Nanobody mutations at the interface with a BON domain-containing protein

The target is a BON domain-containing protein from unclassified Elusimicrobiota: MAIIETIFPPRARGWITLALAVAFTACGPSLRDMDLSDAGITARVRAELKAHEEINVQYLDVNTHMRAVTLSGIVGSYEEKRQIESVVRRVKGVQAVMANLVIQE

The starting binder is a nanobody (VHH): QVQLVESGGGLVQAGGSLRLSCAASGSIISLHIVGWYRQAPGKQRELVAAIMKSGAKKYADSVKGRFTISRDNAKNTVYLQMNSLKPGDTAVYYCNLPEFVPPTQHRYWGQGTQVTVSS

The predicted pose of the binder on its target:
């Protein structure tokens, strides 16, 4: 019983070889590896905001869709709102920021 | 067009309890911040409590430890449990979506629900 190998259909042989080569070199970038997934960007945004002692993240919701970050929540001052927006705009992978932050002292 | 309807207000003696309900016309309660506000005569409307999309809860200092905000997504309703009521809690209570209640105020406020605390 012979195993078909080098001469069988290009789809089967080429696909397997291509899949292995792509898997080892560039087979479908993992969203985790590129840090461009919505979850990855959200995590980076939250980590960066938390690194700023002057920002209270307790009442802040962060959602990312297609690299657009939506901020909603309650902040203590207009200055805090501006700082949050500025910080988020600088996070890698963020292409747009939409802020709906309620100021409540 | 989203409608929020307040209910559960009434007359209660100091030290008593009331539970207010904020019912939504659709499954919008889980998608937004929901806030309870109150307005006493001659005073500005103030945020009393809010529940974030994440479930985190924020309270005004004057009500911390006495009031509890909660959300029931199955009933599309947000509650404000008010315990140890004081005459100073007398006000019309409103629920709204803080994300759409502006500094520029173009959103409609409902009729609210009156809470009266007698001494």
């Amino acid at each position: 019983m012979a195993i078909i190998e080098t001469i069988f259909p290009p789809r089967a042989r080429g696909w397997i070889t291509l899949a292995l080569a792509v898997a080892f070199t560039a087979c479908g970038p993992s969203l985790r590896d590129m840090d461009l997934s919505d979850a990855g960007i959200t995590a980076r945004v939250r980590a960066e905001l938390k690194a700023h002692e002057e920002i209270n993240v307790q009442y802040l919701d962060v959602n990312t869709h297609m690299r657009a970050v939506t901020l909603s929540g309650i902040v203590g001052s207009y200055e805090e709102k501006r700082q949050i927006e500025s910080v988020v705009r600088r996070v890698k992978g963020v292409q747009a920021v939409m802020a709906n932050l309620v100021i409540q002292e | 067009q989203v409608q929020l309807v307040e209910s559960g207000g009434g007359l209660v003696q100091a030290g008593g309890s009331l539970r207010l309900s904020c019912a939504a016309s659709g499954s919008i309660i889980s998608l937004h911040i929901v806030g309870w506000y109150r307005q006493a005569p001659g005073k500005q409307r103030e945020l009393v409590a809010a529940i974030m999309k994440s479930g985190a809860k924020k309270y005004a200092d004057s009500v911390k430890g006495r009031f509890t905000i909660s959300r029931d997504n199955a009933k599309n309703t947000v509650y404000l449990q008010m315990n140890s009521l004081k005459p100073g809690d007398t006000a019309v209570y409103y629920c709204n979506l803080p994300e759409f209640v502006p500094p520029t105020q173009h959103r409609y406020w409902g009729q609210g629900t009156q809470v009266t605390v007698s001494s």

The site lies mostly on target strands and covers Gln58 to Asp61, Thr70, Ser72 to Ile74, and Met98 to Glu105. Numbering is sequential along each chain and follows no antibody scheme. All structures and outcomes are computed, and none has been tested by experiment. The starting nanobody, which has no reliable modelled pose, is the first baseline, meaning the best design so far.

Design 1 changes binder proline 98 to threonine in CDR3, and predicted affinity increases. The nanobody now adopts a defined pose, with Thr98 resting against target Val102. Threonine's methyl group suits that nonpolar neighbour, and removing proline may also free the backbone at the base of the loop. This design becomes the baseline.

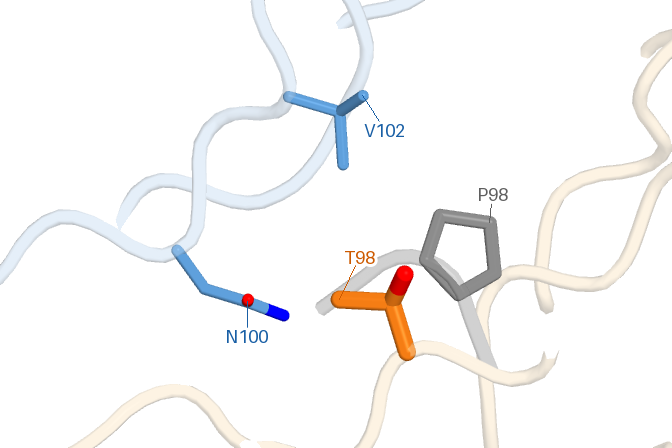
Binder proline 98 to threonine, with the old side chain in gray, the new one in orange, and target Asn100 and Val102 in blue. Throughout, dashed lines are the polar contacts of just the one model drawn; the text goes by what most predictions agree on, which may be fewer bonds.

In design 2, isoleucine 33 to serine in CDR1 is predicted to be harmful. Ile33 lies against target Gly73, whereas Ser33 hydrogen-bonds to target Asp61. The pose shifts, gaining contacts with target Tyr59 and Asn63 but losing CDR3 contacts with target Met98, Ala99 and Val102. Serine is probably too small and polar to cover the surface that glycine leaves open.

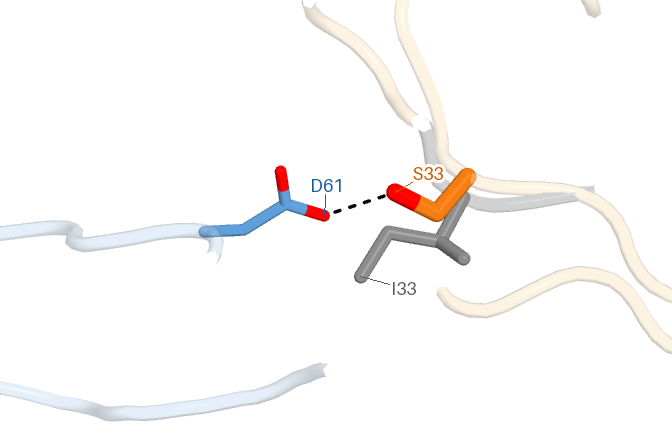
Binder isoleucine 33 to serine beside target Asp61, with the old binder laid onto the new pose.

Design 3 combines lysine 57 to glutamate in CDR2 with threonine 98 to arginine, and predicted affinity decreases sharply. In the baseline, Lys57 grazes target Tyr59 and Thr98 meets target Val102; the variant has no dependable pose. A long, charged arginine may fit poorly beside valine, but the charge reversal at 57 could also contribute.

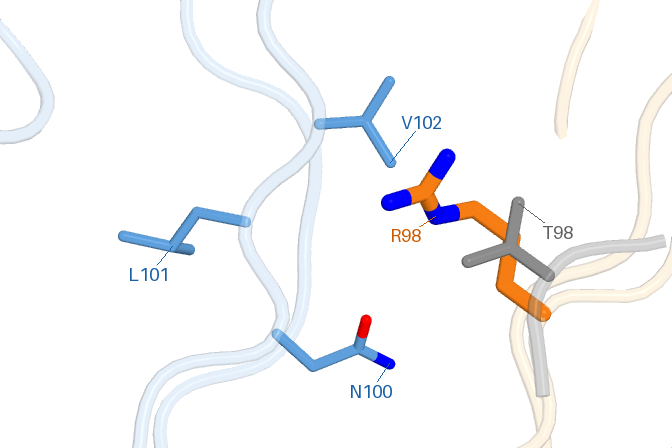
Binder threonine 98 to arginine, with target Asn100, Leu101 and Val102.

Design 4, binder tyrosine 59 to serine in CDR2, is predicted to be harmless. Neither side chain keeps a lasting contact with the target, so the ring appears dispensable. With no gain, the baseline stays as it is.

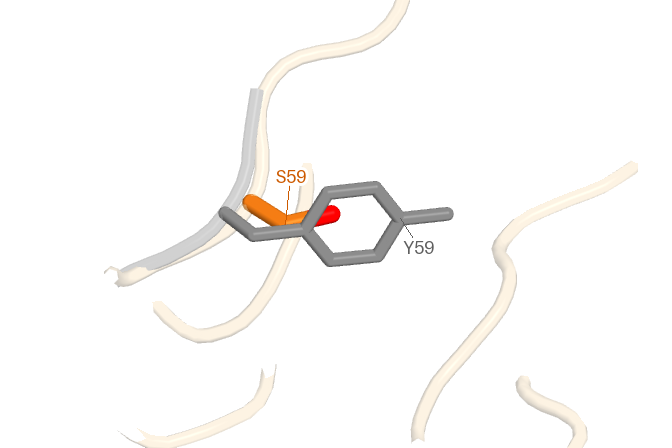
Binder tyrosine 59 to serine, with no target residue close enough to draw.

Changing lysine 57 to leucine in design 5 leaves predicted affinity about the same. Both residues only brush target Tyr59. Binder Lys53 and Ser54 gain hydrogen bonds to target Asp61, but these bring no net benefit, and the mutation is not kept.

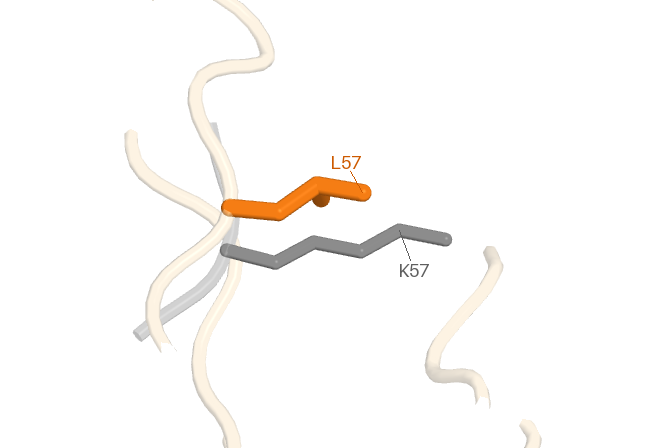
Binder lysine 57 to leucine, with no target residue near enough to show.

Design 6 pairs serine 54 to aspartate in CDR2 with phenylalanine 100 to valine in CDR3, and is predicted to be very harmful. Baseline Ser54 lightly touches target Asp61, while Phe100 lies across target Thr70, Met98, Ala99 and Asn100. No reliable pose remains. Repulsion between the aspartates and loss of the broad ring are both plausible causes.

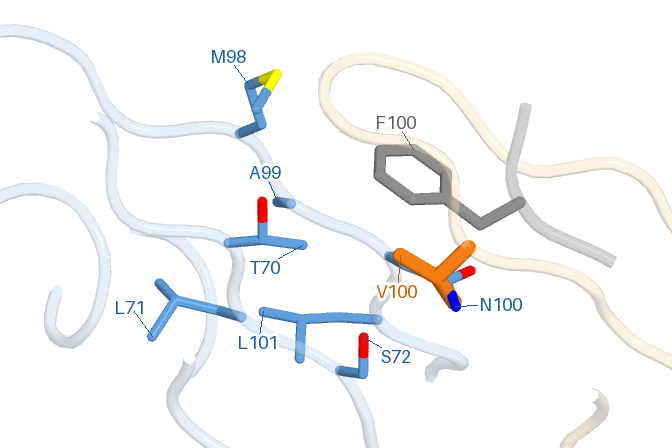
Binder phenylalanine 100 to valine, laid onto the earlier pose, with target Thr70 to Ser72 and Met98 to Leu101.

With methionine 52 to glutamate and serine 54 to alanine, both in CDR2, design 7 shows a large decrease in predicted affinity. Met52 had rested against target Tyr59 and Ile74, and the variant cannot be placed with confidence. Glutamate would bring charge to a largely nonpolar patch, while alanine removes a hydroxyl near target Asp61. Either could be responsible.

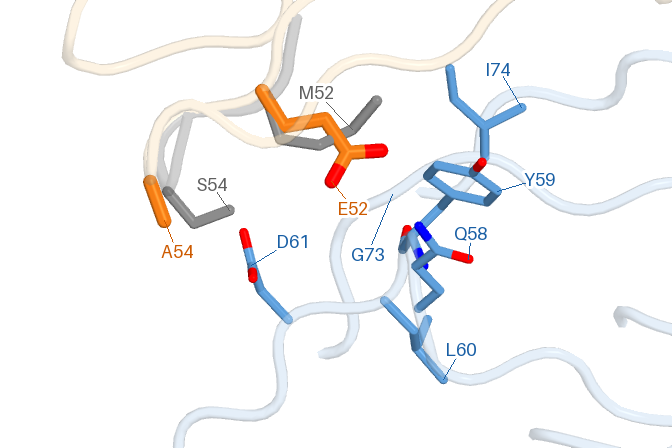
Binder methionine 52 to glutamate and serine 54 to alanine, laid onto the earlier pose, with target Gln58 to Asp61, Gly73 and Ile74.

Design 8 carries serine 54 to aspartate and, in CDR3, proline 102 to isoleucine; predicted affinity decreases steeply. The original residues make only glancing contact with target Asp61 and Met98, respectively, yet the variant has no settled pose. Charge repulsion is again possible, as is a change in loop shape without proline.

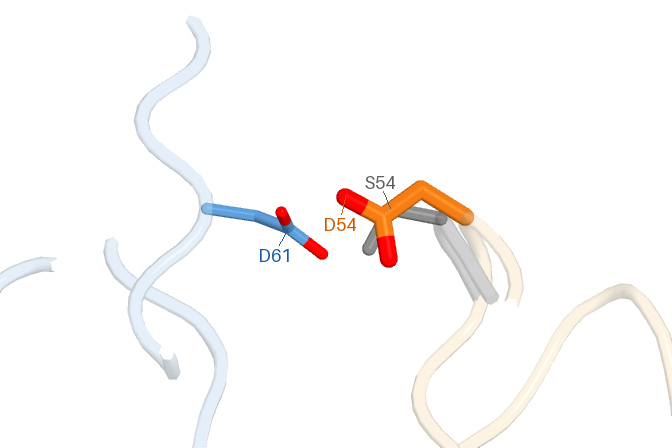
Binder serine 54 to aspartate, laid onto the earlier pose, beside target Asp61.

In design 9, binder tyrosine 59 to serine together with glutamate 99 to valine in CDR3 is predicted to be helpful. Ser59 now just reaches target Gln104, while position 99 has no persistent contact before or after. Binder Met52 gains contact with target Gly73, and binder Arg107 leaves target Val102. Because Ser59 alone was neutral, the gain probably comes from Val99 or the combination, perhaps through loop conformation. Both mutations enter the baseline.

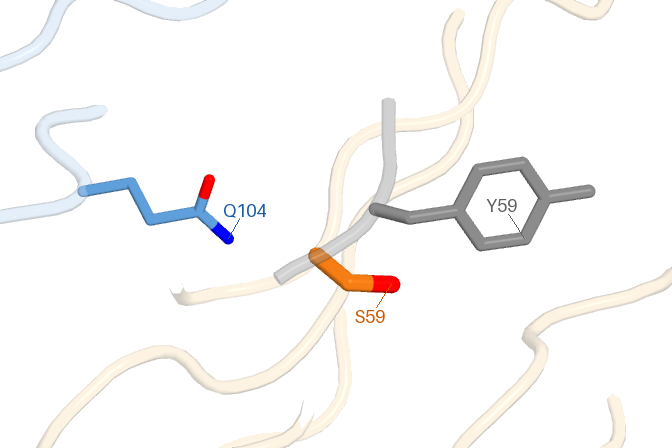
Binder tyrosine 59 to serine, with target Gln104.

Design 10 changes phenylalanine 100 to threonine, and predicted affinity decreases greatly. The ring had covered target Thr70 and Met98 to Asn100, whereas threonine holds no stable contact and the nanobody docks differently. This single mutation suggests that the large aromatic side chain anchors CDR3 on the strands.

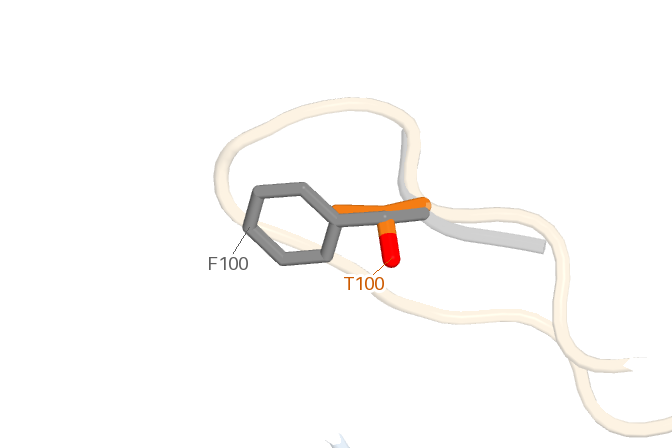
Binder phenylalanine 100 to threonine, with the old binder laid onto the new pose and no target residue close enough to draw.

Proline 103 to tyrosine and glutamine 105 to valine, the CDR3 mutations of design 11, are predicted to be strongly harmful. Tyr103 gains a contact with target Met98. Val105 still touches target Asn100 but cannot make glutamine's hydrogen bonds to that residue and to the backbone of target Leu101. The pose shifts, with binder Tyr37 replacing Lys58 in bonding to target Gln104, and binder Thr98 leaving target Val102. The lost amide may matter, although the two mutations cannot be separated.

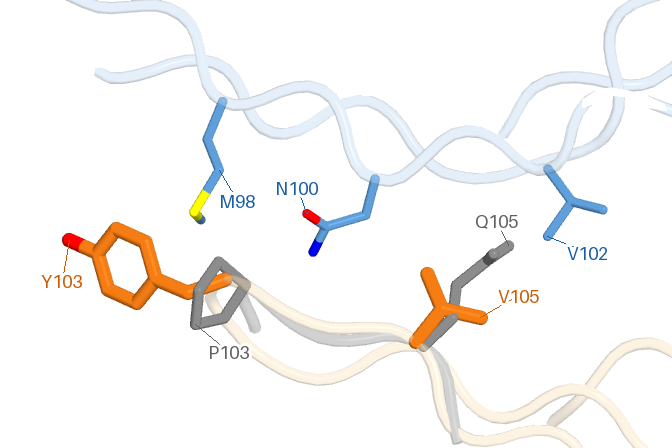
Binder glutamine 105 to valine and proline 103 to tyrosine, with target Met98, Asn100 and Val102 and the old binder laid onto the new pose.

Design 12 changes proline 102 to methionine, with a large decrease in predicted affinity. Both residues sit against target Met98, but binder Phe100 loses touch with target Thr70. That modest change hardly explains so large an effect; proline's rigidity may help hold the loop in place.

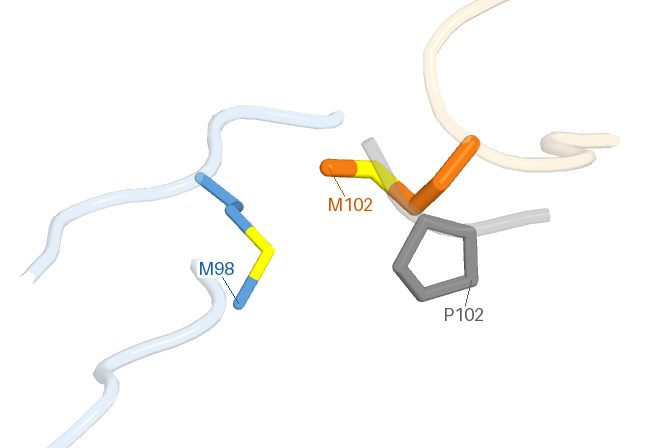
Binder proline 102 to methionine, beside target Met98.

Design 13 applies lysine 57 to leucine to the current baseline, where it is predicted to be very harmful. Position 57 still only skims target Tyr59, but binder Met52 loses its contact with that tyrosine, while binder Arg107 regains target Val102. The same mutation was neutral in design 5, so its effect seems to depend on the surrounding sequence, in a way its own contacts do not explain.

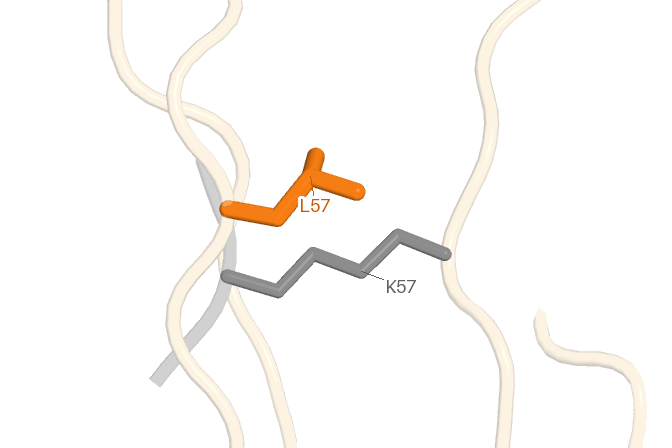
Binder lysine 57 to leucine, with no target residue within drawing range.

In design 14, methionine 52 to isoleucine greatly increases predicted affinity. Met52 contacts target Tyr59 and Gly73; Ile52 keeps these and adds target Leu60, Asp61 and Ile74. Elsewhere, binder Ile33 reaches target Asn100, and framework residues Leu47 and Ala60 meet target Val102 and Gln104, respectively. The compact, branched side chain probably lets the nanobody sit closer against the strands. This design becomes the baseline.

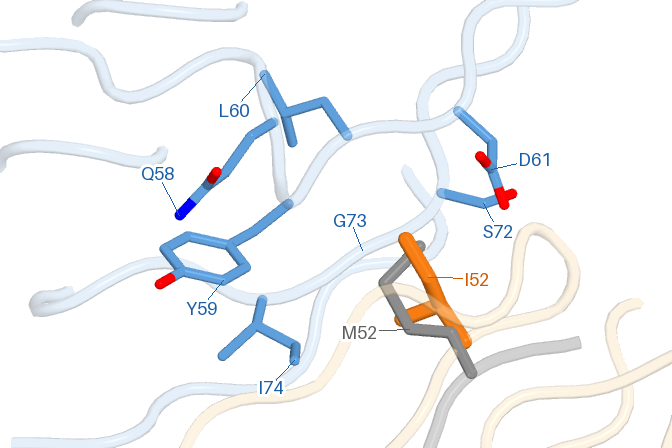
Binder methionine 52 to isoleucine, with target Gln58 to Asp61 and Ser72 to Ile74.

Design 15, alanine 56 to leucine in CDR2, is predicted to be highly harmful. Ala56 lies at the fringe of target Gln58 and Tyr59, and leucine keeps only a faint contact with Gln58. Binder Ile33, Leu47 and Ala50 lose target Asn100, Val102 and Ile74, respectively, suggesting that the added bulk props the surfaces apart.

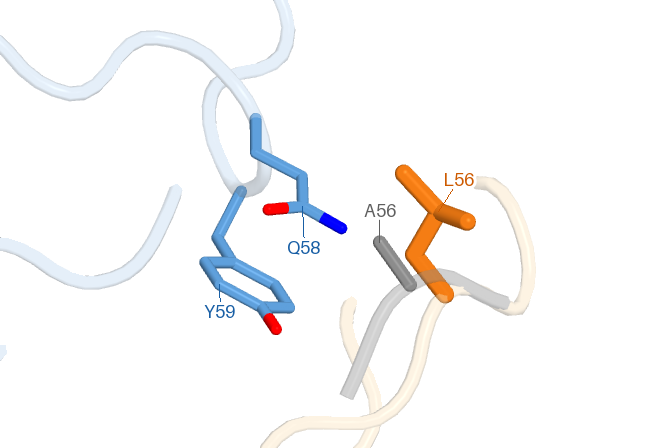
Binder alanine 56 to leucine, with target Gln58 and Tyr59.

Design 16 combines phenylalanine 100 to histidine with proline 102 to threonine, and predicted affinity decreases sharply. His100 touches and hydrogen-bonds to target Asn100 but gives up target Thr70, Met98 and Ala99, while Thr102 stays against Met98. Binder Ile33 and Leu47 also lose target Val102. The new hydrogen bonds, including one from the binder's Lys53 backbone to target Asp61, apparently cannot replace the lost packing, to which either mutation may contribute.

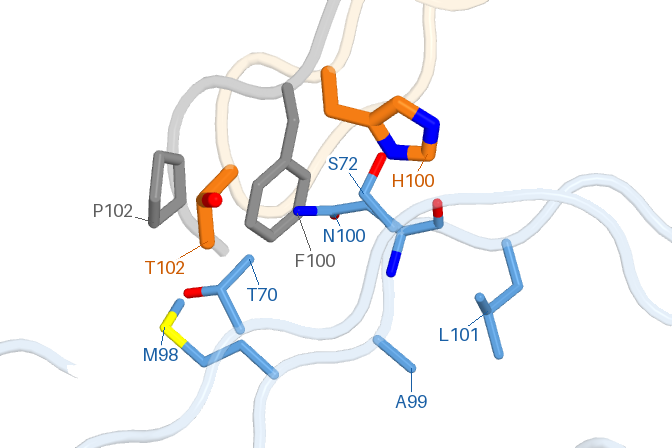
Binder phenylalanine 100 to histidine and proline 102 to threonine, with target Thr70, Ser72 and Met98 to Leu101.

The best design overall is design 14, which carries Ile52, Ser59, Thr98 and Val99 and has a confidently modelled interface, with predicted affinity far above that of the start: QVQLVESGGGLVQAGGSLRLSCAASGSIISLHIVGWYRQAPGKQRELVAAIIKSGAKKSADSVKGRFTISRDNAKNTVYLQMNSLKPGDTAVYYCNLTVFVPPTQHRYWGQGTQVTVSS

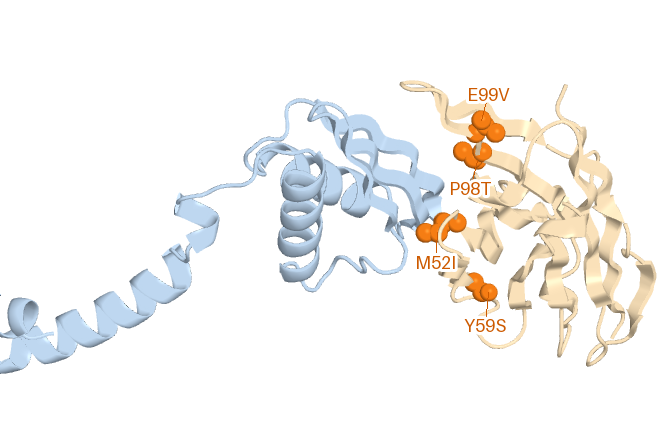
The final complex, with the target in pale blue, the binder in pale orange, and side chains that differ from the start as orange spheres.

The predictions favor a binder that covers this target's strands with closely fitting nonpolar side chains. Binder Ile52 spans target Tyr59 to Asp61, Gly73 and Ile74, and binder Ile33 covers target Gly73, Asn100 and Val102. The ring of binder Phe100 lies over target Thr70 and Met98 to Asn100, with binder Pro102 alongside. Binder Leu47, Ala50 and Ala60 extend the packing. Polar residues complete the interface: binder Ser54 hydrogen-bonds to target Asp61, Lys58 to target Gln104, and Gln105 to target Asn100 and the Leu101 backbone, although no design tests these individually.

The predictions also favor threonine over proline at binder position 98, Val99 in company with Ser59, a small residue at 56, and retaining Lys57. They disfavor small polar residues at 33 or 100 and replacement of Pro102. Less certainly, since the evidence comes from paired mutations, they disfavor acidic residues at 52 or 54 and arginine at 98. Where a design gains a hydrogen bond at the expense of the central packing, predicted affinity decreases.